Nanobody substitutions at the surface of Tdi1

The surface this nanobody covers is built from helices, short strands and loops, with hydrophobic side chains lying among charged ones. It belongs to the T6SS immunity protein Tdi1 C-terminal domain-containing protein from Pseudomonadota. All structures and binding outcomes here are computed predictions, and none is measured.

Target sequence: MYHFLEEEKGKDWLDEWASITGDFDQIKAYTDLGDVFLVNSQTNEIGLLMTMANNFHEMGFTDWNEFQEVVMSNPNFQEDVVQKSFIYKVKEHCGELGDYEVYIPTPYPCLGGSGEPETHKKGDLWVYLAISSQTFAKI

Starting nanobody: QLQLVESGGGLVQAGGSLRLSCTASGSTEWMGWFRQGPGKEREFVASIDIGLDLIYYVDSVKGRFTISRDNAKNTLYLQMNSLKSEDTAVYYCAAIRRVEDGAEDHWGKGTRVTVSS

Residues are numbered sequentially along each chain, without an antibody numbering scheme. Each mutant is made from, and compared with, the current lead, which is initially the starting nanobody.

Problem 1. How does L52Y/Y56D/R98Q compare with the start?

Solution. It is predicted to bind worse. In the start, the binder's Leu52, in the CDR2 loop, rests on target Ile104 and forms a backbone hydrogen bond to Lys121. Nearby Tyr56 covers target Pro107 and Leu111, while Arg98 in CDR3 forms a salt bridge with target Asp124. The mutant cannot be placed reliably, so its contacts are unknown and no single substitution takes the blame.

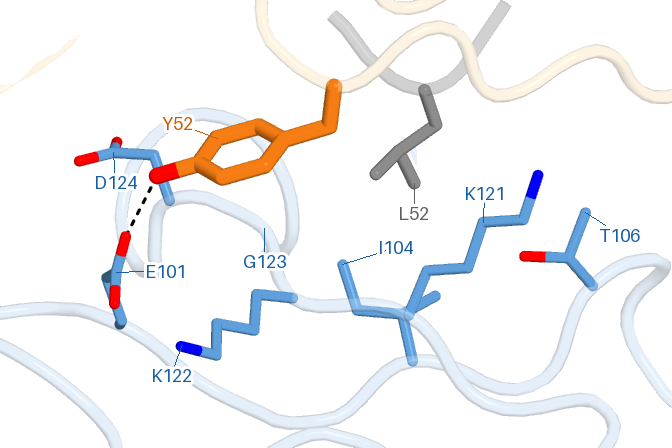
L52Y, with the old side chain gray, the new one orange and target residues, including Ile104 and Lys121, blue. In every panel, a dashed line is a polar contact in that particular model; the text follows the consensus of the predictions, so the two can differ.

Problem 2. What does L52I do alone?

Solution. It underperforms in silico, and its placement is uncertain. Isoleucine matches leucine in size and hydrophobicity but branches closer to the backbone, so shape probably matters beside target Ile104 and Lys121.

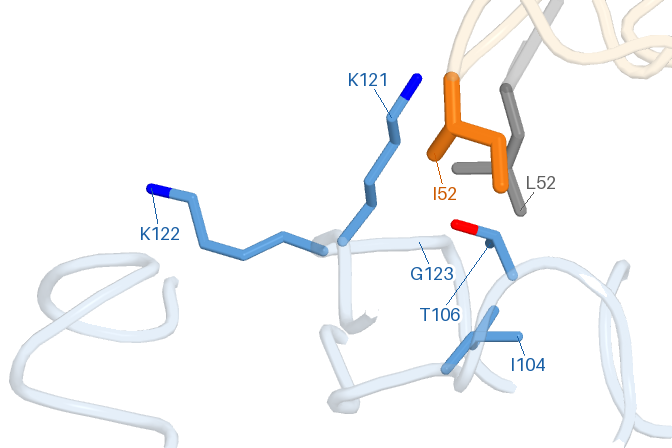
L52I beside target Ile104, Thr106 and Lys121.

Problem 3. How does E29L/R98K/G102I fare?

Solution. It comes out behind in the prediction, without a dependable pose. In the current lead, Glu29 of CDR1 and Arg98 both touch target Val127, and Gly102 grazes target Trp126. Lysine keeps the charge but lacks arginine's flat, hydrogen-bonding tip, and isoleucine restricts a backbone more than glycine does. Any of the three substitutions could contribute.

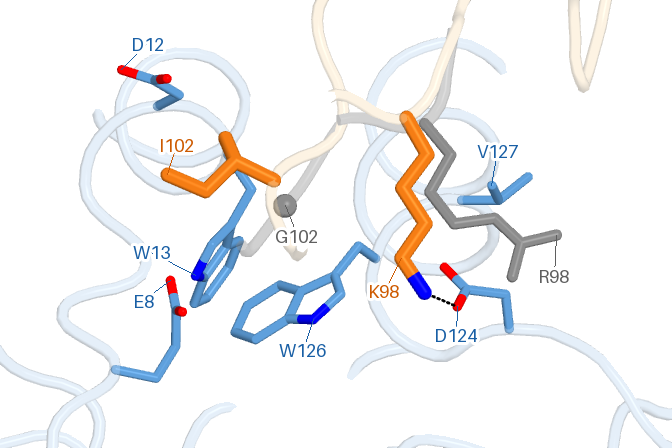
R98K and G102I near target Asp124, Trp126 and Val127.

Problem 4. What follows from Y56W?

Solution. The prediction is essentially unchanged, and the substitution is not kept. Tryptophan retains tyrosine's contacts with target Pro107 and Leu111 and also reaches Tyr108, but covering more of this loop brings no evident benefit.

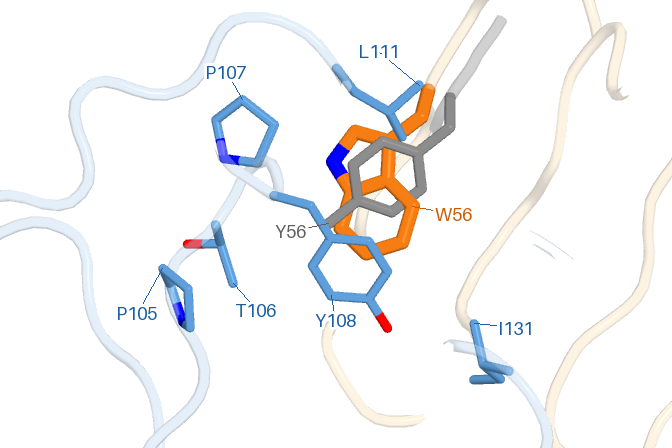
Y56W with target Pro107, Tyr108 and Leu111.

Problem 5. Where does Y56L/R98K/D101I rank?

Solution. This is a predicted loss, with no trustworthy complex to inspect. Isoleucine cannot keep the salt bridge from the binder's Asp101, in CDR3, to target Lys9. The ring on target Pro107 and the arginine at target Asp124 are replaced too, so the causes cannot be separated.

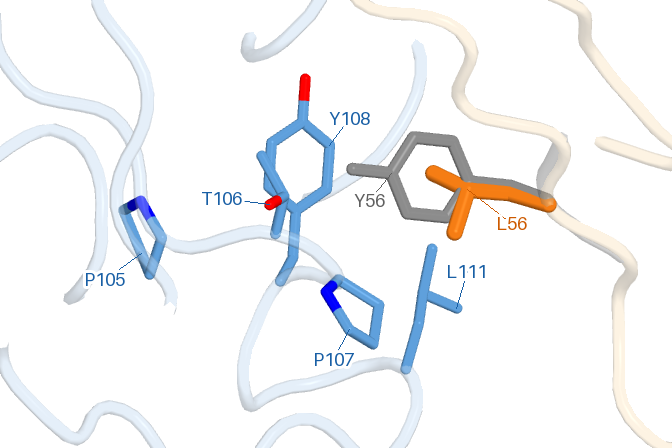
Y56L laid onto the earlier design's pose, near target Pro107 and Leu111.

Problem 6. What happens with D49F/D101W?

Solution. The mutant is predicted to bind worse. The binder's Asp49 only brushes target Ile131, while Asp101 pairs with target Lys9. Large aromatics might crowd these sites, but the new arrangement is too uncertain to tell.

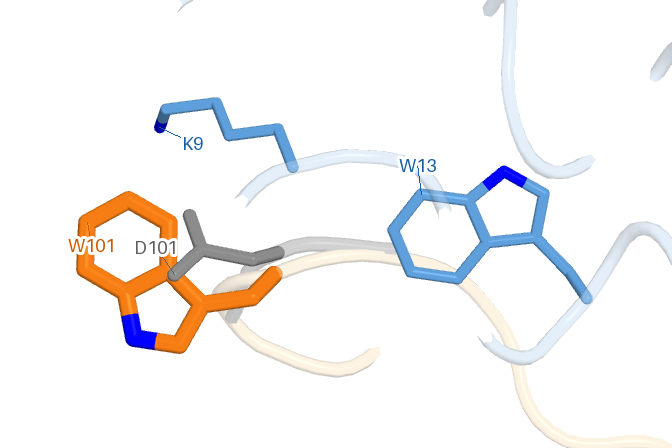
D101W overlaid on the earlier pose, with target Lys9 and Trp13.

Problem 7. How does E29F/L52E compare?

Solution. It underperforms in silico and finds no convincing position. Glutamate puts a charge where leucine meets the target's hydrophobic Ile104, a plausible cost, though the phenylalanine introduced near target Val127 may also matter.

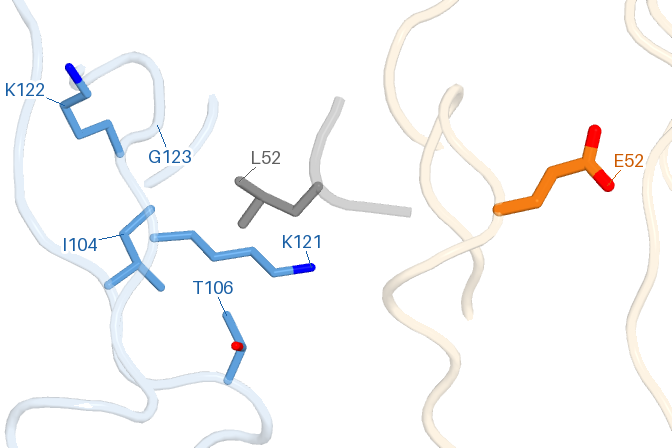
L52E superimposed on the earlier pose, beside target Ile104 and Lys121.

Problem 8. What is the effect of L52Y/R98Y?

Solution. The pair comes out behind in the prediction, with its contacts unresolved. Tyrosine cannot reproduce arginine's salt bridge to target Asp124, and it may be too bulky for leucine's place on target Ile104.

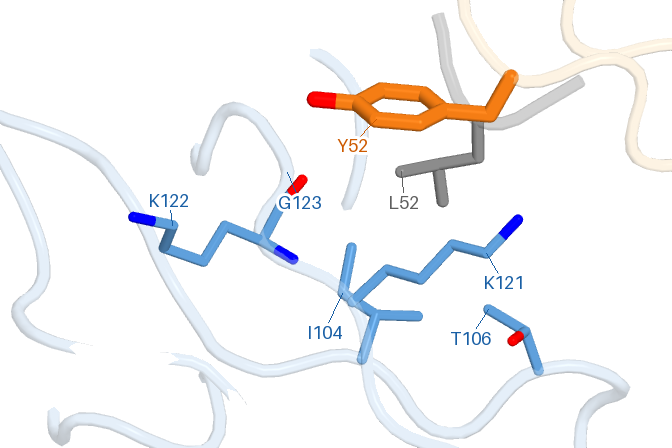
L52Y set onto the earlier pose, near target Ile104, Thr106 and Lys121.

Problem 9. What does L52G do?

Solution. It gives a predicted loss and no reliable pose. Glycine removes the side chain that meets target Ile104 and may loosen the backbone that bonds to target Lys121. Together with L52I, this suggests that both leucine's bulk and its shape count.

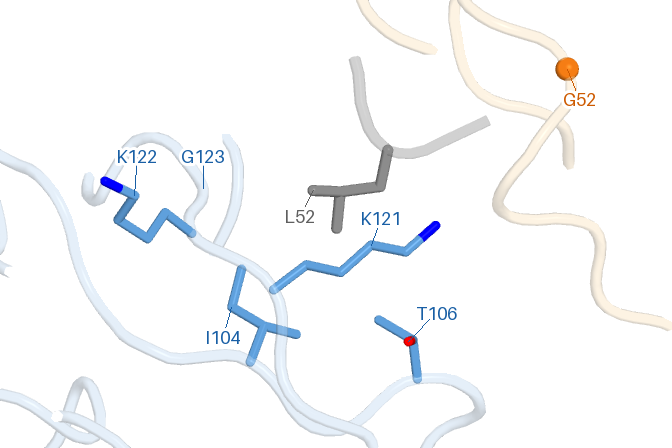
L52G laid onto the earlier pose, with target Ile104 and Lys121.

Problem 10. How does E29W fare?

Solution. It is predicted to bind worse. The binder's Glu29 lies against target Val127, yet a hydrophobic neighbour does not guarantee room for a large ring. With the mutant's placement in doubt, the contacts do not settle the cause.

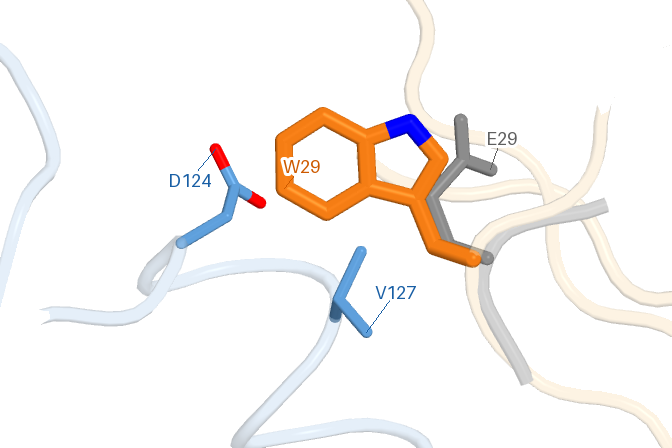
E29W near target Asp124 and Val127.

Problem 11. Where does Y56I/R98N stand?

Solution. It underperforms in silico, so the start remains the current lead. No clear pose emerges. Asparagine is neutral and cannot form the salt bridge to target Asp124, and isoleucine may fit target Pro107 and Leu111 differently from tyrosine.

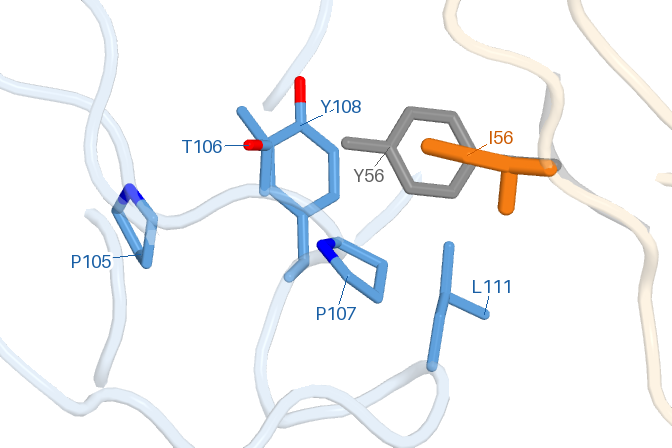
Y56I overlaid on the earlier pose, beside target Pro107 and Leu111.

Problem 12. What follows from D105T?

Solution. This is a predicted gain, and the mutant becomes the current lead. The binder's Asp105, late in CDR3, sits against target Glu16, bringing negative charges together. Threonine is neutral and rests on target Gln134 instead. Relief of repulsion is a likely reason, perhaps helped by the new packing.

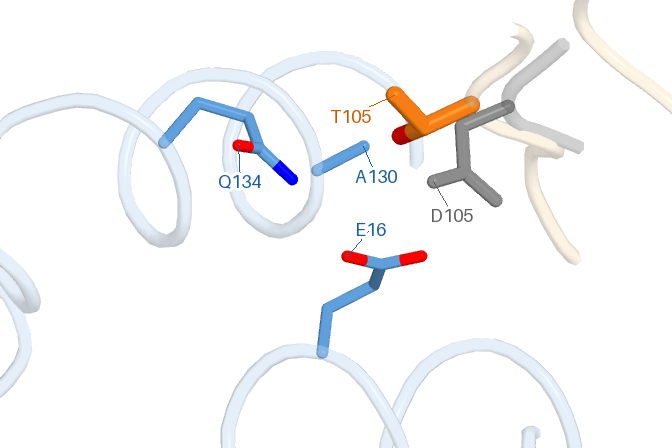
D105T among target Glu16, Ala130 and Gln134.

Problem 13. How does Y56D/D101Q compare?

Solution. It outperforms the current lead in silico, and both substitutions are carried forward. The binder's Asp56 keeps contact with target Leu111 but gives up Pro107. In the outgoing lead, Asp101 pairs with target Lys9 but also lies near the like-charged Glu7; neutral Gln101 only skims target Lys9, Tyr100 and Trp126.

Elsewhere, the binder's framework engages target Lys138 through Phe34 packing and a backbone-to-backbone hydrogen bond from Phe44, and Leu52 regains its backbone bond to target Lys121. The benefit may come from this resettling, although neither substitution is isolated. Y56D also appears in the first mutant, which shows why a combined loss cannot condemn each part.

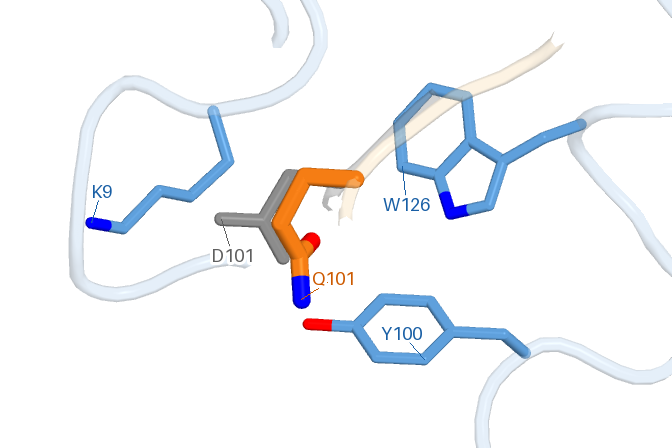
D101Q with target Lys9, Tyr100 and Trp126.

Problem 14. What happens with W30F/D56Y/Q101G?

Solution. It comes out behind in the prediction. The binder's Phe30 still meets target Ile131, Tyr56 recovers target Pro107, and Gly101 has only a glancing contact with target Trp13. However, the framework loses its packing and backbone bond at target Lys138, along with its contact to Ile139, which may outweigh the recovered contact.

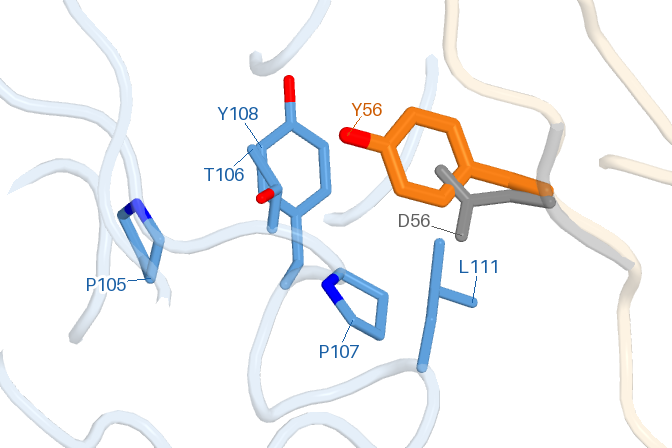
D56Y beside target Pro107, Tyr108 and Leu111.

Problem 15. What does A103F do?

Solution. It is predicted to bind far worse. The binder's Ala103, in CDR3, tucks against Trp126 and Val127 on a target helix. The mutant has no credible pose, but a space that suits a methyl group probably cannot take a phenyl ring.

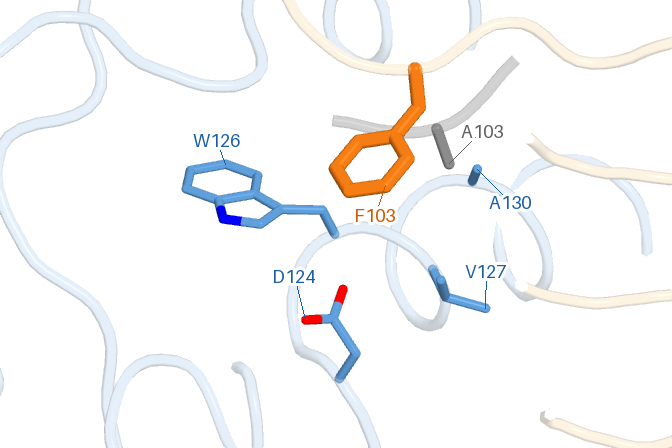
A103F near target Trp126, Val127 and Ala130.

Problem 16. How does W30Q/D49T/T105H fare?

Solution. The result is a large predicted loss, with the binder's position undetermined. Glutamine removes the aromatic surface that Trp30 lays on target Ile131, which is a reasonable suspect. Asp49, at the edge of that same target residue, and Thr105, on target Gln134, change too, so the blame stays shared.

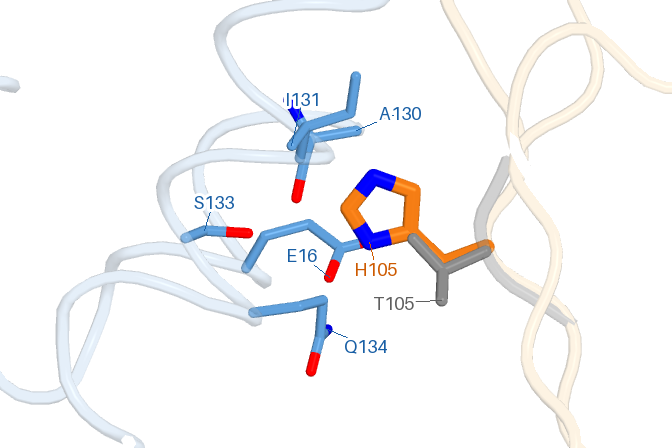
T105H laid onto the earlier pose, with target Glu16, Ala130 and Gln134.

Problem 17. Where does L54V/Q101D/E104K rank?

Solution. It comes out far ahead in the prediction and becomes the current lead. Val54 in CDR2 keeps leucine's contact with target Thr106 and adds Lys121. The restored Asp101 lies against target Lys9, and Lys104 lightly touches target Glu16, whereas Glu104 has no steady partner.

The binder's Val99 now meets target Asp12 and Thr105 gains a backbone hydrogen bond to target Glu16, while Trp107 leaves target Gln134. Swapping a negative charge for a positive one may help CDR3 approach this acidic patch, but the credit belongs to the three substitutions together.

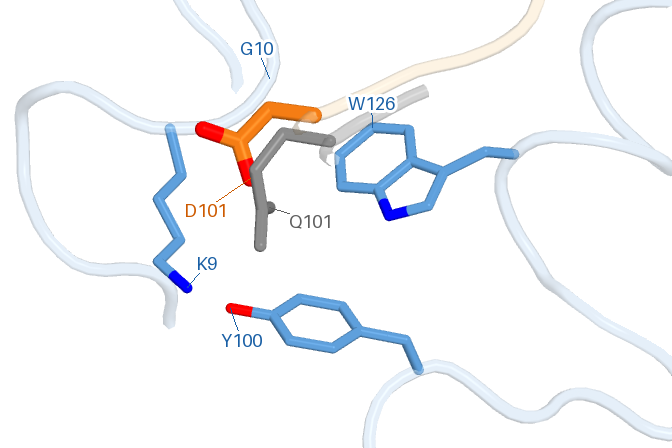
Q101D near target Lys9, Gly10 and Trp126.

Problem 18. What is the effect of T105Y?

Solution. It underperforms in silico and is not kept. The binder's Thr105 hydrogen-bonds to target Glu16; tyrosine instead bonds to the backbone of target Ala130 and Ile131 and lies against Ala130 and Gln134. The binder's Arg42 and Trp107 also reach target Gln134, and Lys62 bonds to the backbone of target Leu111. However, Trp30 leaves target Thr135 and the framework releases target Lys138. The larger ring seems to shift the binder into a less favorable set of contacts.

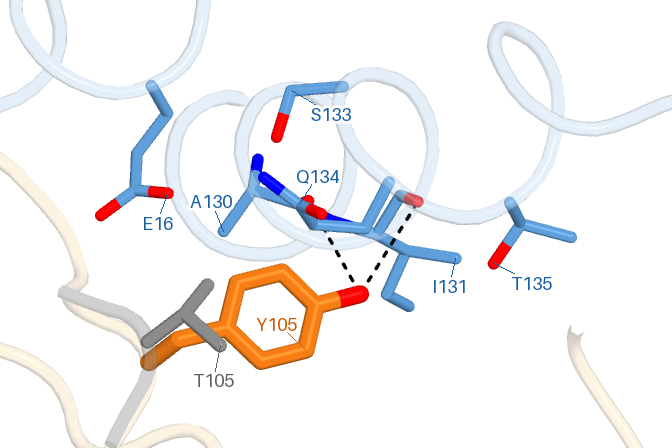
T105Y among target Glu16, Ala130, Ile131 and Gln134.

The best design overall is the mutant from Problem 17, which is predicted to bind far better than the start and has a confidently modelled interface. Its net substitutions are L54V/Y56D/E104K/D105T, since position 101 returns to aspartate.

Final nanobody: QLQLVESGGGLVQAGGSLRLSCTASGSTEWMGWFRQGPGKEREFVASIDIGLDVIDYVDSVKGRFTISRDNAKNTLYLQMNSLKSEDTAVYYCAAIRRVEDGAKTHWGKGTRVTVSS

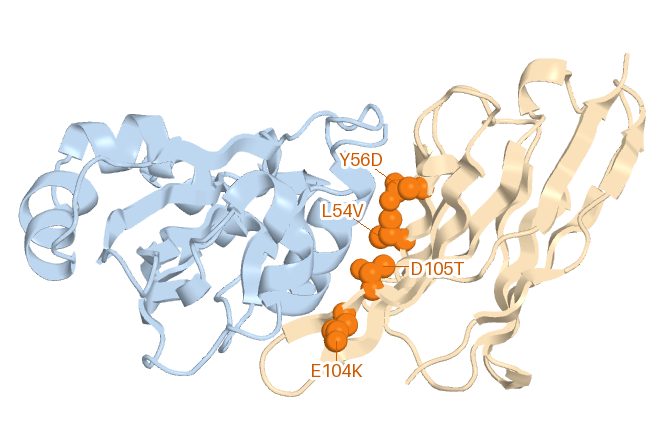
The whole final complex, with the target pale blue, the binder pale orange and side chains that differ from the start as orange spheres.

The predictions favor a binder that covers the target's helical stretch from Trp126 to Thr135 with closely fitting hydrophobic groups: Trp30, Phe34, Phe44, Ile96 and a small Ala103. Beside these, they favor keeping the binder's Glu29 on target Val127 and Arg98 paired with target Asp124, although Arg98 and Trp30 are never changed alone. Framework contact with target Lys138 appears in one predicted gain and disappears in two predicted losses, so it seems worth preserving.

Against the target strands at Ile104 and Lys121, the preferred residue at binder position 52 is leucine, with Val54 alongside. Position 56 is more tolerant, accepting tyrosine, tryptophan or, in combination, aspartate. Near the target's acidic Asp12 and Glu16, the predictions favor a small, neutral hydrogen-bonding residue at binder position 105, and possibly a positive charge at 104. They disfavor aspartate or tyrosine at 105, large rings at 29 or 103, and reshaping or removing the side chain of Leu52.